Nanobody variants against a Psychrobacillus vulpis DUF3006 protein

The target is the DUF3006 domain-containing protein from Psychrobacillus vulpis, possibly a single domain of it: MRKERSLVKWSKYTIDQFDKEIAVLLKYPEETEKLLLPRSQFNDTFQEGDIVHICKQNETYEIRQLKEETQHQKEKIQNLIEELKKNGGARHL

The starting nanobody and first reference, numbered sequentially rather than by an antibody scheme: QVQLVESGGGLVQAGGSLRLSCAASGFTSDAYVMRWYRQAPGKEREWVAAIFAQTGLTYYADSVKGRFTISRDNAKNTVYLQMNSLKPEDTAVYYCNVLILMPRGRLEDYWGQGTQVTVSA

Here is the predicted structure of the unmutated complex.
């Protein structure tokens, strides 16, 4: 969904990894654009795989967890895994 | 090949200033962080400052805040460390570092050879 005009632009990212004091973020949903932010911008509640909203404002970045969207994405992936198991998982020898 | 070449070190009296330069080459990604580290004799290498290439955000160790400024020249692919109000405690070999997100998704470090800064009382 494309966000209509406001003075503040939020973009969605998936937290790909935390490594070497860096957060590696992939722009949702294409995940072809990458963004590096310091790990310190993320408190202990953030986990790899979380979907977050990020906005640049006045030389800073504001980060918000999208907990409901993160959970929905996890459920979608789990449902896909279960469908794949039904179609090919019980391999008949 | 990633290459980093530092310059601008030297001998300076306390209260003086120096500007270090780091010329970077050999990579095409924009997902990277340029950093300065320093190592005094007999001590562990310590982080001094960082600049995130994509965002321009800068960060400093507490010991240098307000005295040092990291900056970047996109046109020359060069990073600078302006060091003001230098103290004898700032005496060290200063290293440029780049942390790059590689195509395979790993963060990789690359280091320069270092430049000596000596601050006399």
């Amino acid at each position: 969904m494309r966000k209509e005009r406001s003075l503040v632009k939020w973009s969605k990212y998936t937290i790909d990894q935390f490594d070497k004091e860096i957060a590696v973020l992939l722009k949702y949903p294409e995940e072809t654009e990458k963004l590096l932010l310091p790990r310190s911008q993320f408190n202990d509640t953030f986990q790899e795989g979380d979907i977050v909203h990020i906005c640049k404002q006045n030389e800073t970045y504001e980060i918000r967890q999208l907990k409901e969207e993160t959970q929905h994405q996890k459920e979608k992936i789990q449902n896909l895994i279960e469908e794949l198991k039904k179609n090919g998982g019980a391999r008949h020898l | 090949q990633v290459q980093l070449v530092e310059s601008g070190g030297g001998l300076v009296q306390a209260g003086g200033s120096l500007r270090l330069s780091c010329a970077a080459s050999g990579f095409t990604s924009d997902a990277y962080v340029m950093r300065w580290y320093r190592q005094a004799p007999g001590k562990e290498r310590e982080w001094v400052a960082a600049i995130f290439a994509q965002t321009g955000l800068t960060y400093y160790a507490d010991s240098v805040k307000g005295r040092f400024t990291i900056s970047r020249d996109n046109a020359k692919n060069t990073v600078y460390l302006q060091m003001n109000s230098l103290k004898p405690e700032d005496t060290a070999v200063y290293y440029c570092n780049v942390l790059i997100l590689m195509p395979r998704g790993r963060l990789e470090d690359y280091w320069g050879q270092g430049t000596q800064v000596t601050v006399s009382a």

Every structure and every verdict on binding here is a computed prediction, not a measurement.

Q: What does A31→G do in the binder's CDR1?

A: The modelled interface deteriorates sharply. Alanine rests against target L36, whereas glycine only grazes it, and binder Q54 also loses contact with target L35. Even a methyl group seems to matter beside this leucine, though glycine may also loosen the loop.

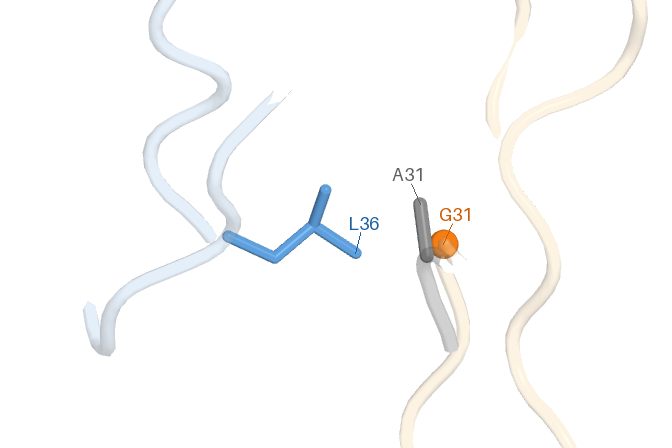
A31→G beside target L36, with the old side chain in gray, the new one in orange and target residues in blue. Dashes in these pictures mark polar contacts in a single prediction; the text counts only contacts that most of the models share.

Q: How does T55→S fare in CDR2?

A: It makes the modelled interface deteriorate. Serine keeps threonine's contact with target Y61 and adds a backbone hydrogen bond to target K56, so the contacts do not explain the decline. Threonine's extra methyl may give a closer fit against the ring.

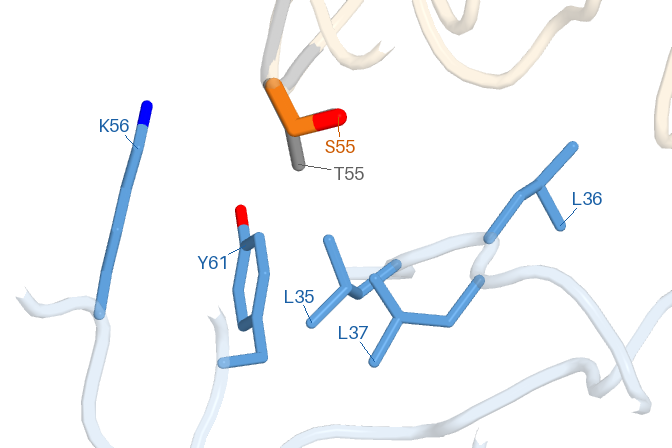
T55→S with target L35, L36, L37, K56 and Y61.

Q: What follows from G105→A in CDR3?

A: The modelled interface deteriorates. Both residues make a backbone hydrogen bond to target Q17, leaving no visible cause. Glycine can adopt backbone angles that strain other residues, and the loop may rely on that freedom.

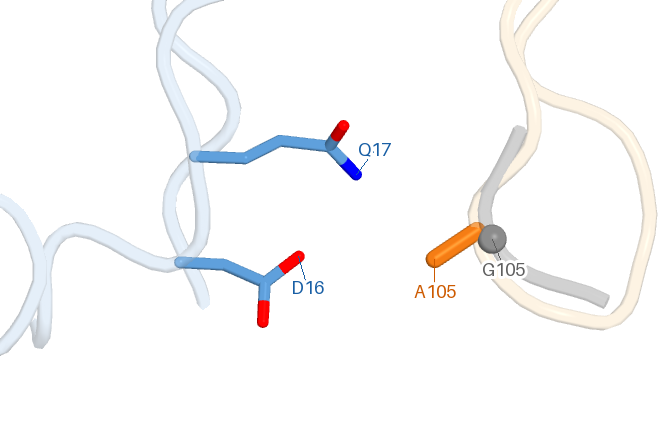
G105→A near target D16 and Q17.

Q: And L107→S, in the same loop?

A: The deterioration is large, and the model cannot place the binder reliably. Leucine lies across target D19, K20, I22 and V24. A small, polar serine probably leaves the hydrophobic I22 and V24 poorly covered.

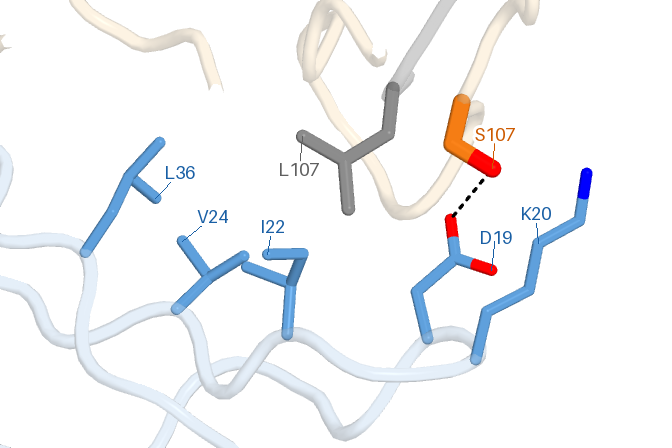
L107→S with target D19, K20, I22, V24 and L36.

Q: What happens with F52→K in CDR2?

A: The modelled interface deteriorates badly, with no trustworthy binding position. Phenylalanine sits against target I22, L36, L37 and P38, a nonpolar patch. Lysine removes the broad ring and brings a charge that would be costly to bury there.

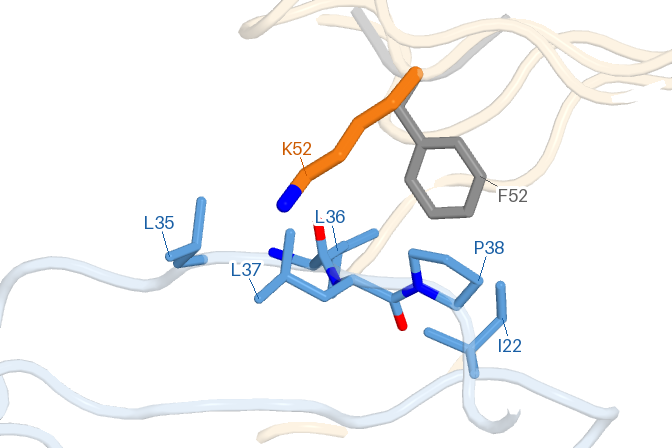
F52→K laid onto the reference's pose, with target I22, L35, L36, L37 and P38.

Q: What is the effect of L107→V?

A: The modelled interface deteriorates steeply, and the binder's placement is uncertain. Valine is hydrophobic too, but it is shorter and branches nearer the backbone. Spanning target D19, K20, I22 and V24 seems to take leucine's shape as well as its nonpolar character.

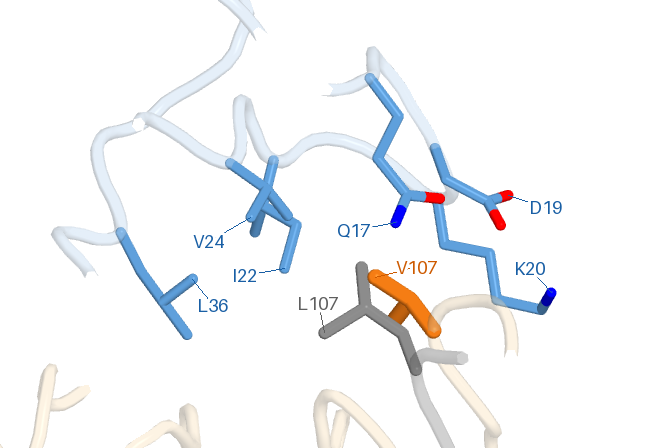
L107→V among target Q17, D19, K20, I22, V24 and L36.

Q: How does Q54→Y in CDR2 compare with the reference?

A: Here the modelled interface deteriorates greatly, and no dependable complex emerges. Glutamine hydrogen-bonds to the backbone of target K34 and L36 while touching L35 between them. Its amide can both donate and accept hydrogen bonds along a strand, in a geometry that tyrosine is unlikely to copy.

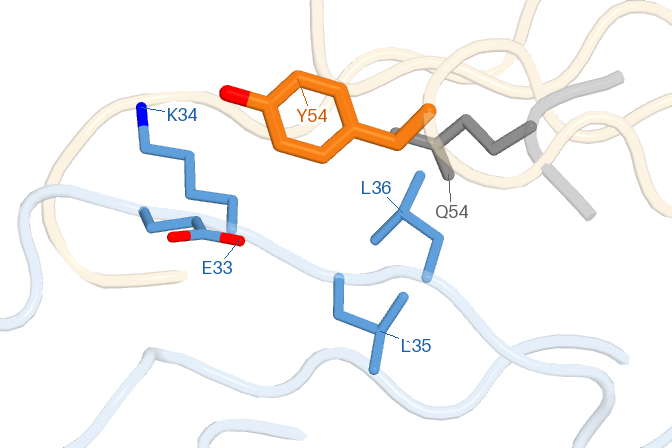
Q54→Y beside target E33, K34, L35 and L36.

Q: What comes of A31→Y in CDR1?

A: The modelled interface improves, and this variant becomes the reference. Tyrosine keeps alanine's contact with target L36 and extends to target K34, although binder L101 stops touching L36. The ring can plausibly cover both the leucine and the hydrocarbon stem of the lysine. Together with the glycine result, this suggests that the position rewards more side-chain surface.

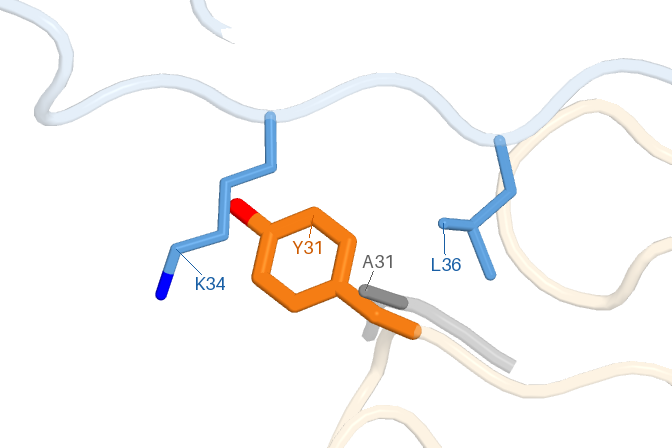
A31→Y with target K34 and L36.

Q: With Y31 in place, what does Q54→V do?

A: It causes the modelled interface to deteriorate heavily, leaving the binder's position in doubt. Valine might suit target L35, but its side chain cannot make glutamine's hydrogen bonds to the backbone of target K34 and L36.

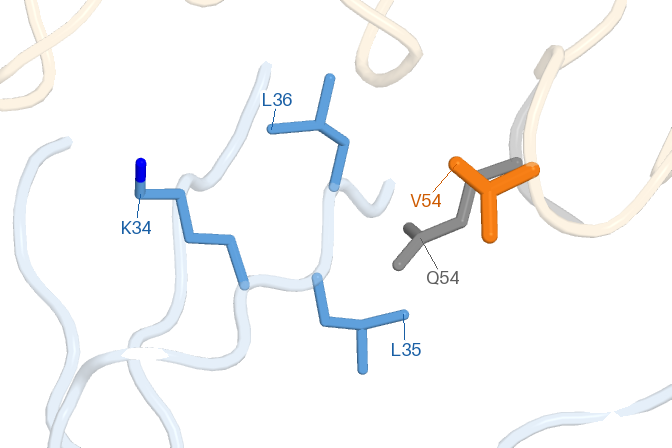
Q54→V laid onto the reference's pose, with target K34, L35 and L36.

Q: How does L107→Y turn out?

A: The modelled interface deteriorates severely, and the model finds no convincing arrangement. In the current reference, leucine touches target D19, I22 and V24. The larger surface that helps at binder position 31 does not help here, perhaps because a long, rigid ring cannot settle where leucine does.

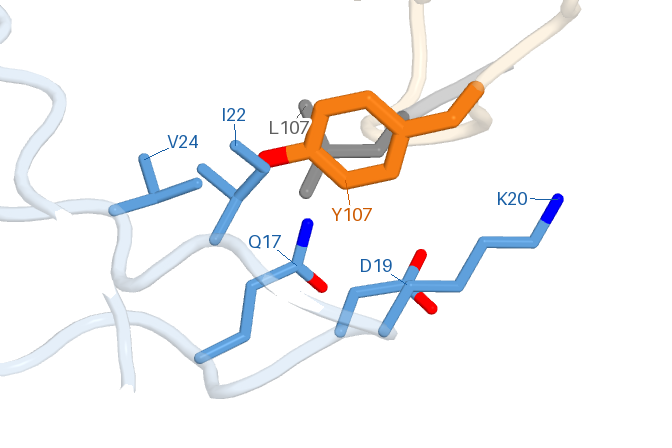
L107→Y with target Q17, D19, K20, I22 and V24.

Q: What about L107→R?

A: Deterioration is again large, with the binder unreliably placed. Arginine could in principle pair with target D19, but it also brings a positive charge near target K20 and is probably a poor substitute for leucine over I22 and V24.

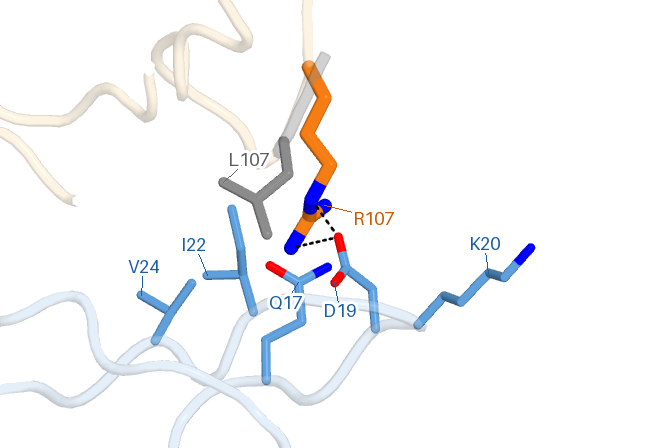
L107→R near target Q17, D19, K20, I22 and V24.

Q: What does F52→M bring?

A: The modelled interface deteriorates sharply. Methionine touches the same target residues as phenylalanine: I22, L36, L37 and P38. Elsewhere, binder V33 meets target I22, and binder R35 and Y37 form a salt bridge and a hydrogen bond, respectively, with target E21. Contact is lost between binder L57 and target E59, binder L99 and target K20, and binder L107 and target I22. The reshuffling suggests that a flexible chain seats the binder less well than the flat ring, which lysine also lacks.

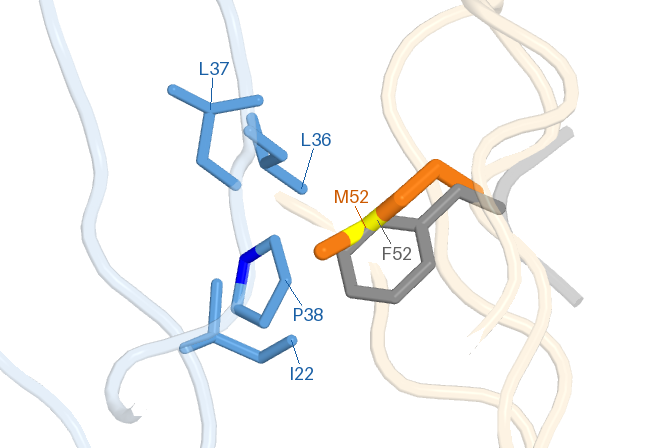
F52→M against target I22, L36, L37 and P38.

Q: Where does L107→N lead?

A: It leads to a large deterioration of the modelled interface and an unsettled binding position. Asparagine resembles leucine in size and branching, but presents a polar amide to target I22 and V24. Given the other changes here, the site appears to need both the right shape and a nonpolar surface.

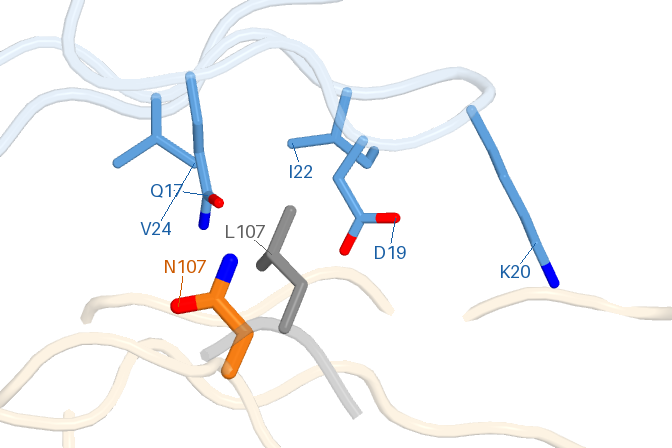
L107→N alongside target Q17, D19, K20, I22 and V24.

Q: What is the result of R35→W at the end of CDR1?

A: The modelled interface deteriorates greatly. Arginine only brushes target K20, while tryptophan lies against target E21 and I22. Binder V33 gains contact with target I22, binder L107 reaches target Q17 and binder D109 forms a salt bridge with target K20, while binder L57 leaves target E59. These mostly added contacts do not account for the result. One possible cost is trading a positive charge for a bulky ring beside the acidic E21.

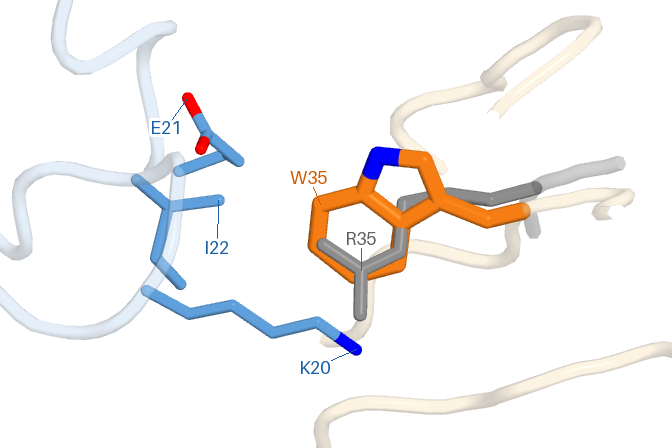
R35→W with target K20, E21 and I22.

Q: How does the design respond to Q54→S?

A: Its modelled interface deteriorates steeply. Serine makes no consistent contact with the target, giving up the hydrogen bonds to K34 and L36 and the contact with L35. It is polar, but apparently too short to reach the strand.

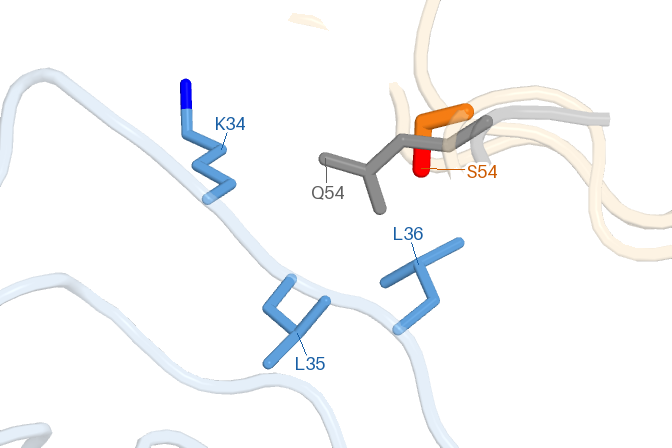
Q54→S near target K34, L35 and L36.

Q: What does T55→F do next door?

A: The modelled interface deteriorates by a wide margin. Phenylalanine touches target L35 and K56 instead of threonine's partner, target Y61. With serine also faring worse, the position seems to favor threonine's compact, branched shape over either a smaller or a much larger one.

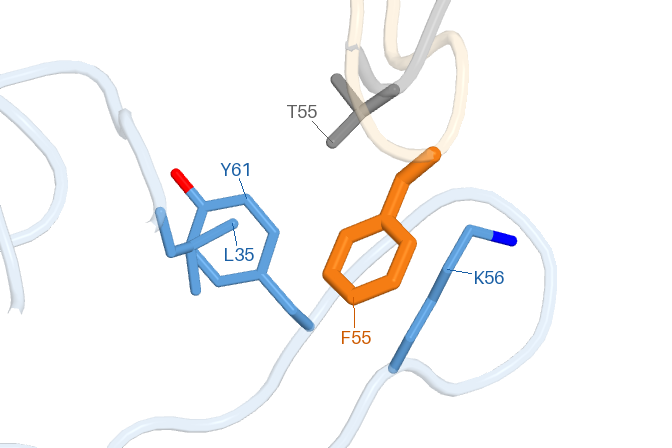
T55→F with target L35, K56 and Y61.

Q: And Q54→R?

A: The modelled interface deteriorates drastically, and the complex is too uncertain to interpret. Arginine is long and polar, but its side chain only donates hydrogen bonds and would carry a positive charge near target K34. Like the other replacements, it lacks the amide that appears to match the backbone of target K34 and L36.

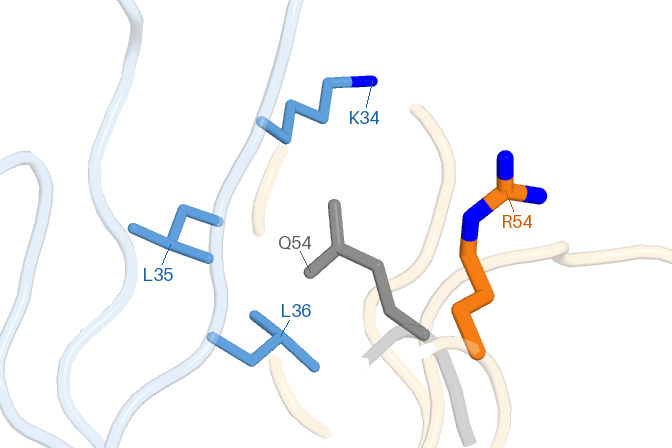
Q54→R laid onto the reference's pose, with target K34, L35 and L36.

Q: What happens with L99→I in CDR3?

A: This change improves the modelled interface and joins Y31 in the new reference. Isoleucine touches target K20 and I22 just as leucine does. The gains lie elsewhere: binder V33 meets target I22, and binder D109 rests against target K20 and forms a salt bridge with it. Branching nearer the backbone may settle the base of the loop. Those same pairings also appear in the much poorer R35→W variant, so they do not guarantee improvement.

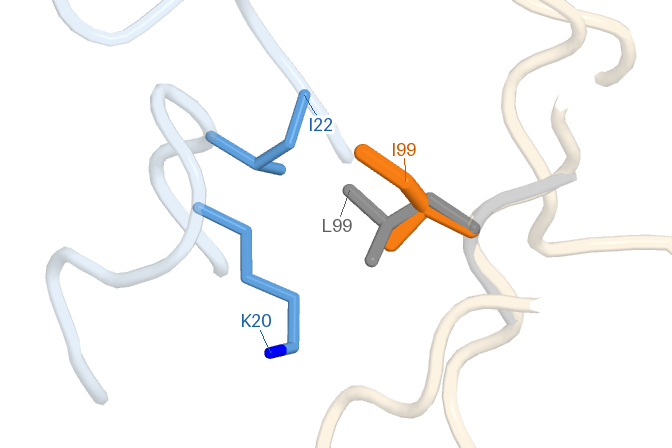
L99→I beside target K20 and I22.

Q: With Y31 and I99 in place, how does D109→L in CDR3 fare?

A: The modelled interface deteriorates strongly. Aspartate's salt bridge with target K20 disappears, and leucine finds no lasting partner. Binder I99 also loses target K20 and binder L107 loses target I22, although binder L101 regains target L36. The charge pair probably helps hold CDR3 against this surface.

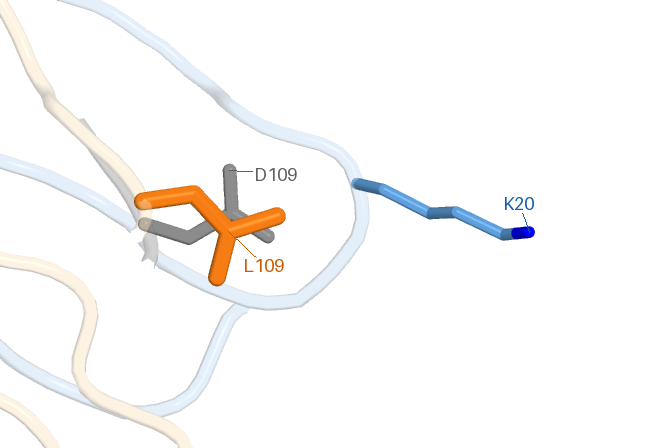
D109→L with target K20.

The best design overall carries A31→Y + L99→I. Its modelled interface improves on the start and is predicted with moderate confidence.

Its sequence: QVQLVESGGGLVQAGGSLRLSCAASGFTSDYYVMRWYRQAPGKEREWVAAIFAQTGLTYYADSVKGRFTISRDNAKNTVYLQMNSLKPEDTAVYYCNVIILMPRGRLEDYWGQGTQVTVSA

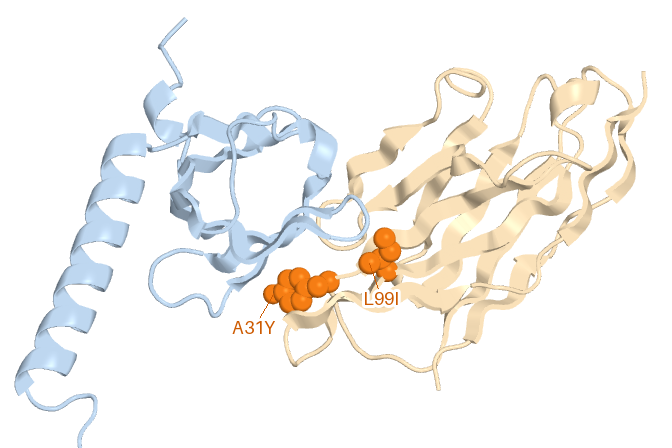
The whole final complex, with the target in pale blue, the binder in pale orange and the side chains changed from the start as orange spheres.

Q: What does this target want from a binder?

A: The predictions favor well-fitted nonpolar side chains over the target's strands. Binder F52 supplies an aromatic ring for target I22, L36, L37 and P38, and binder L107 covers target D19, K20, I22 and V24. Tyrosine is preferred at binder position 31, against target K34 and L36, and isoleucine at 99, against target K20 and I22. Binder V33, L57, Y59 and L101 add contacts, but their preferences are untested.

Around these, the predictions favor specific polar partners. Binder Q54 offers an amide to the backbone of target K34 and L36, and binder D109 a negative charge to target K20. Binder R35 pairs with target E21 in the final model. Threonine suits binder position 55 beside target Y61, and glycine suits 105, where the backbone bonds to target Q17.

The predictions disfavor charged or polar side chains at binder positions 52 and 107, glycine at 31, large rings at 35 and 55, and loss of the amide at 54 or the acid at 109. Even similar residues, such as methionine at 52 or valine at 107, do poorly, and added contacts alone are no sign of a better modelled interface.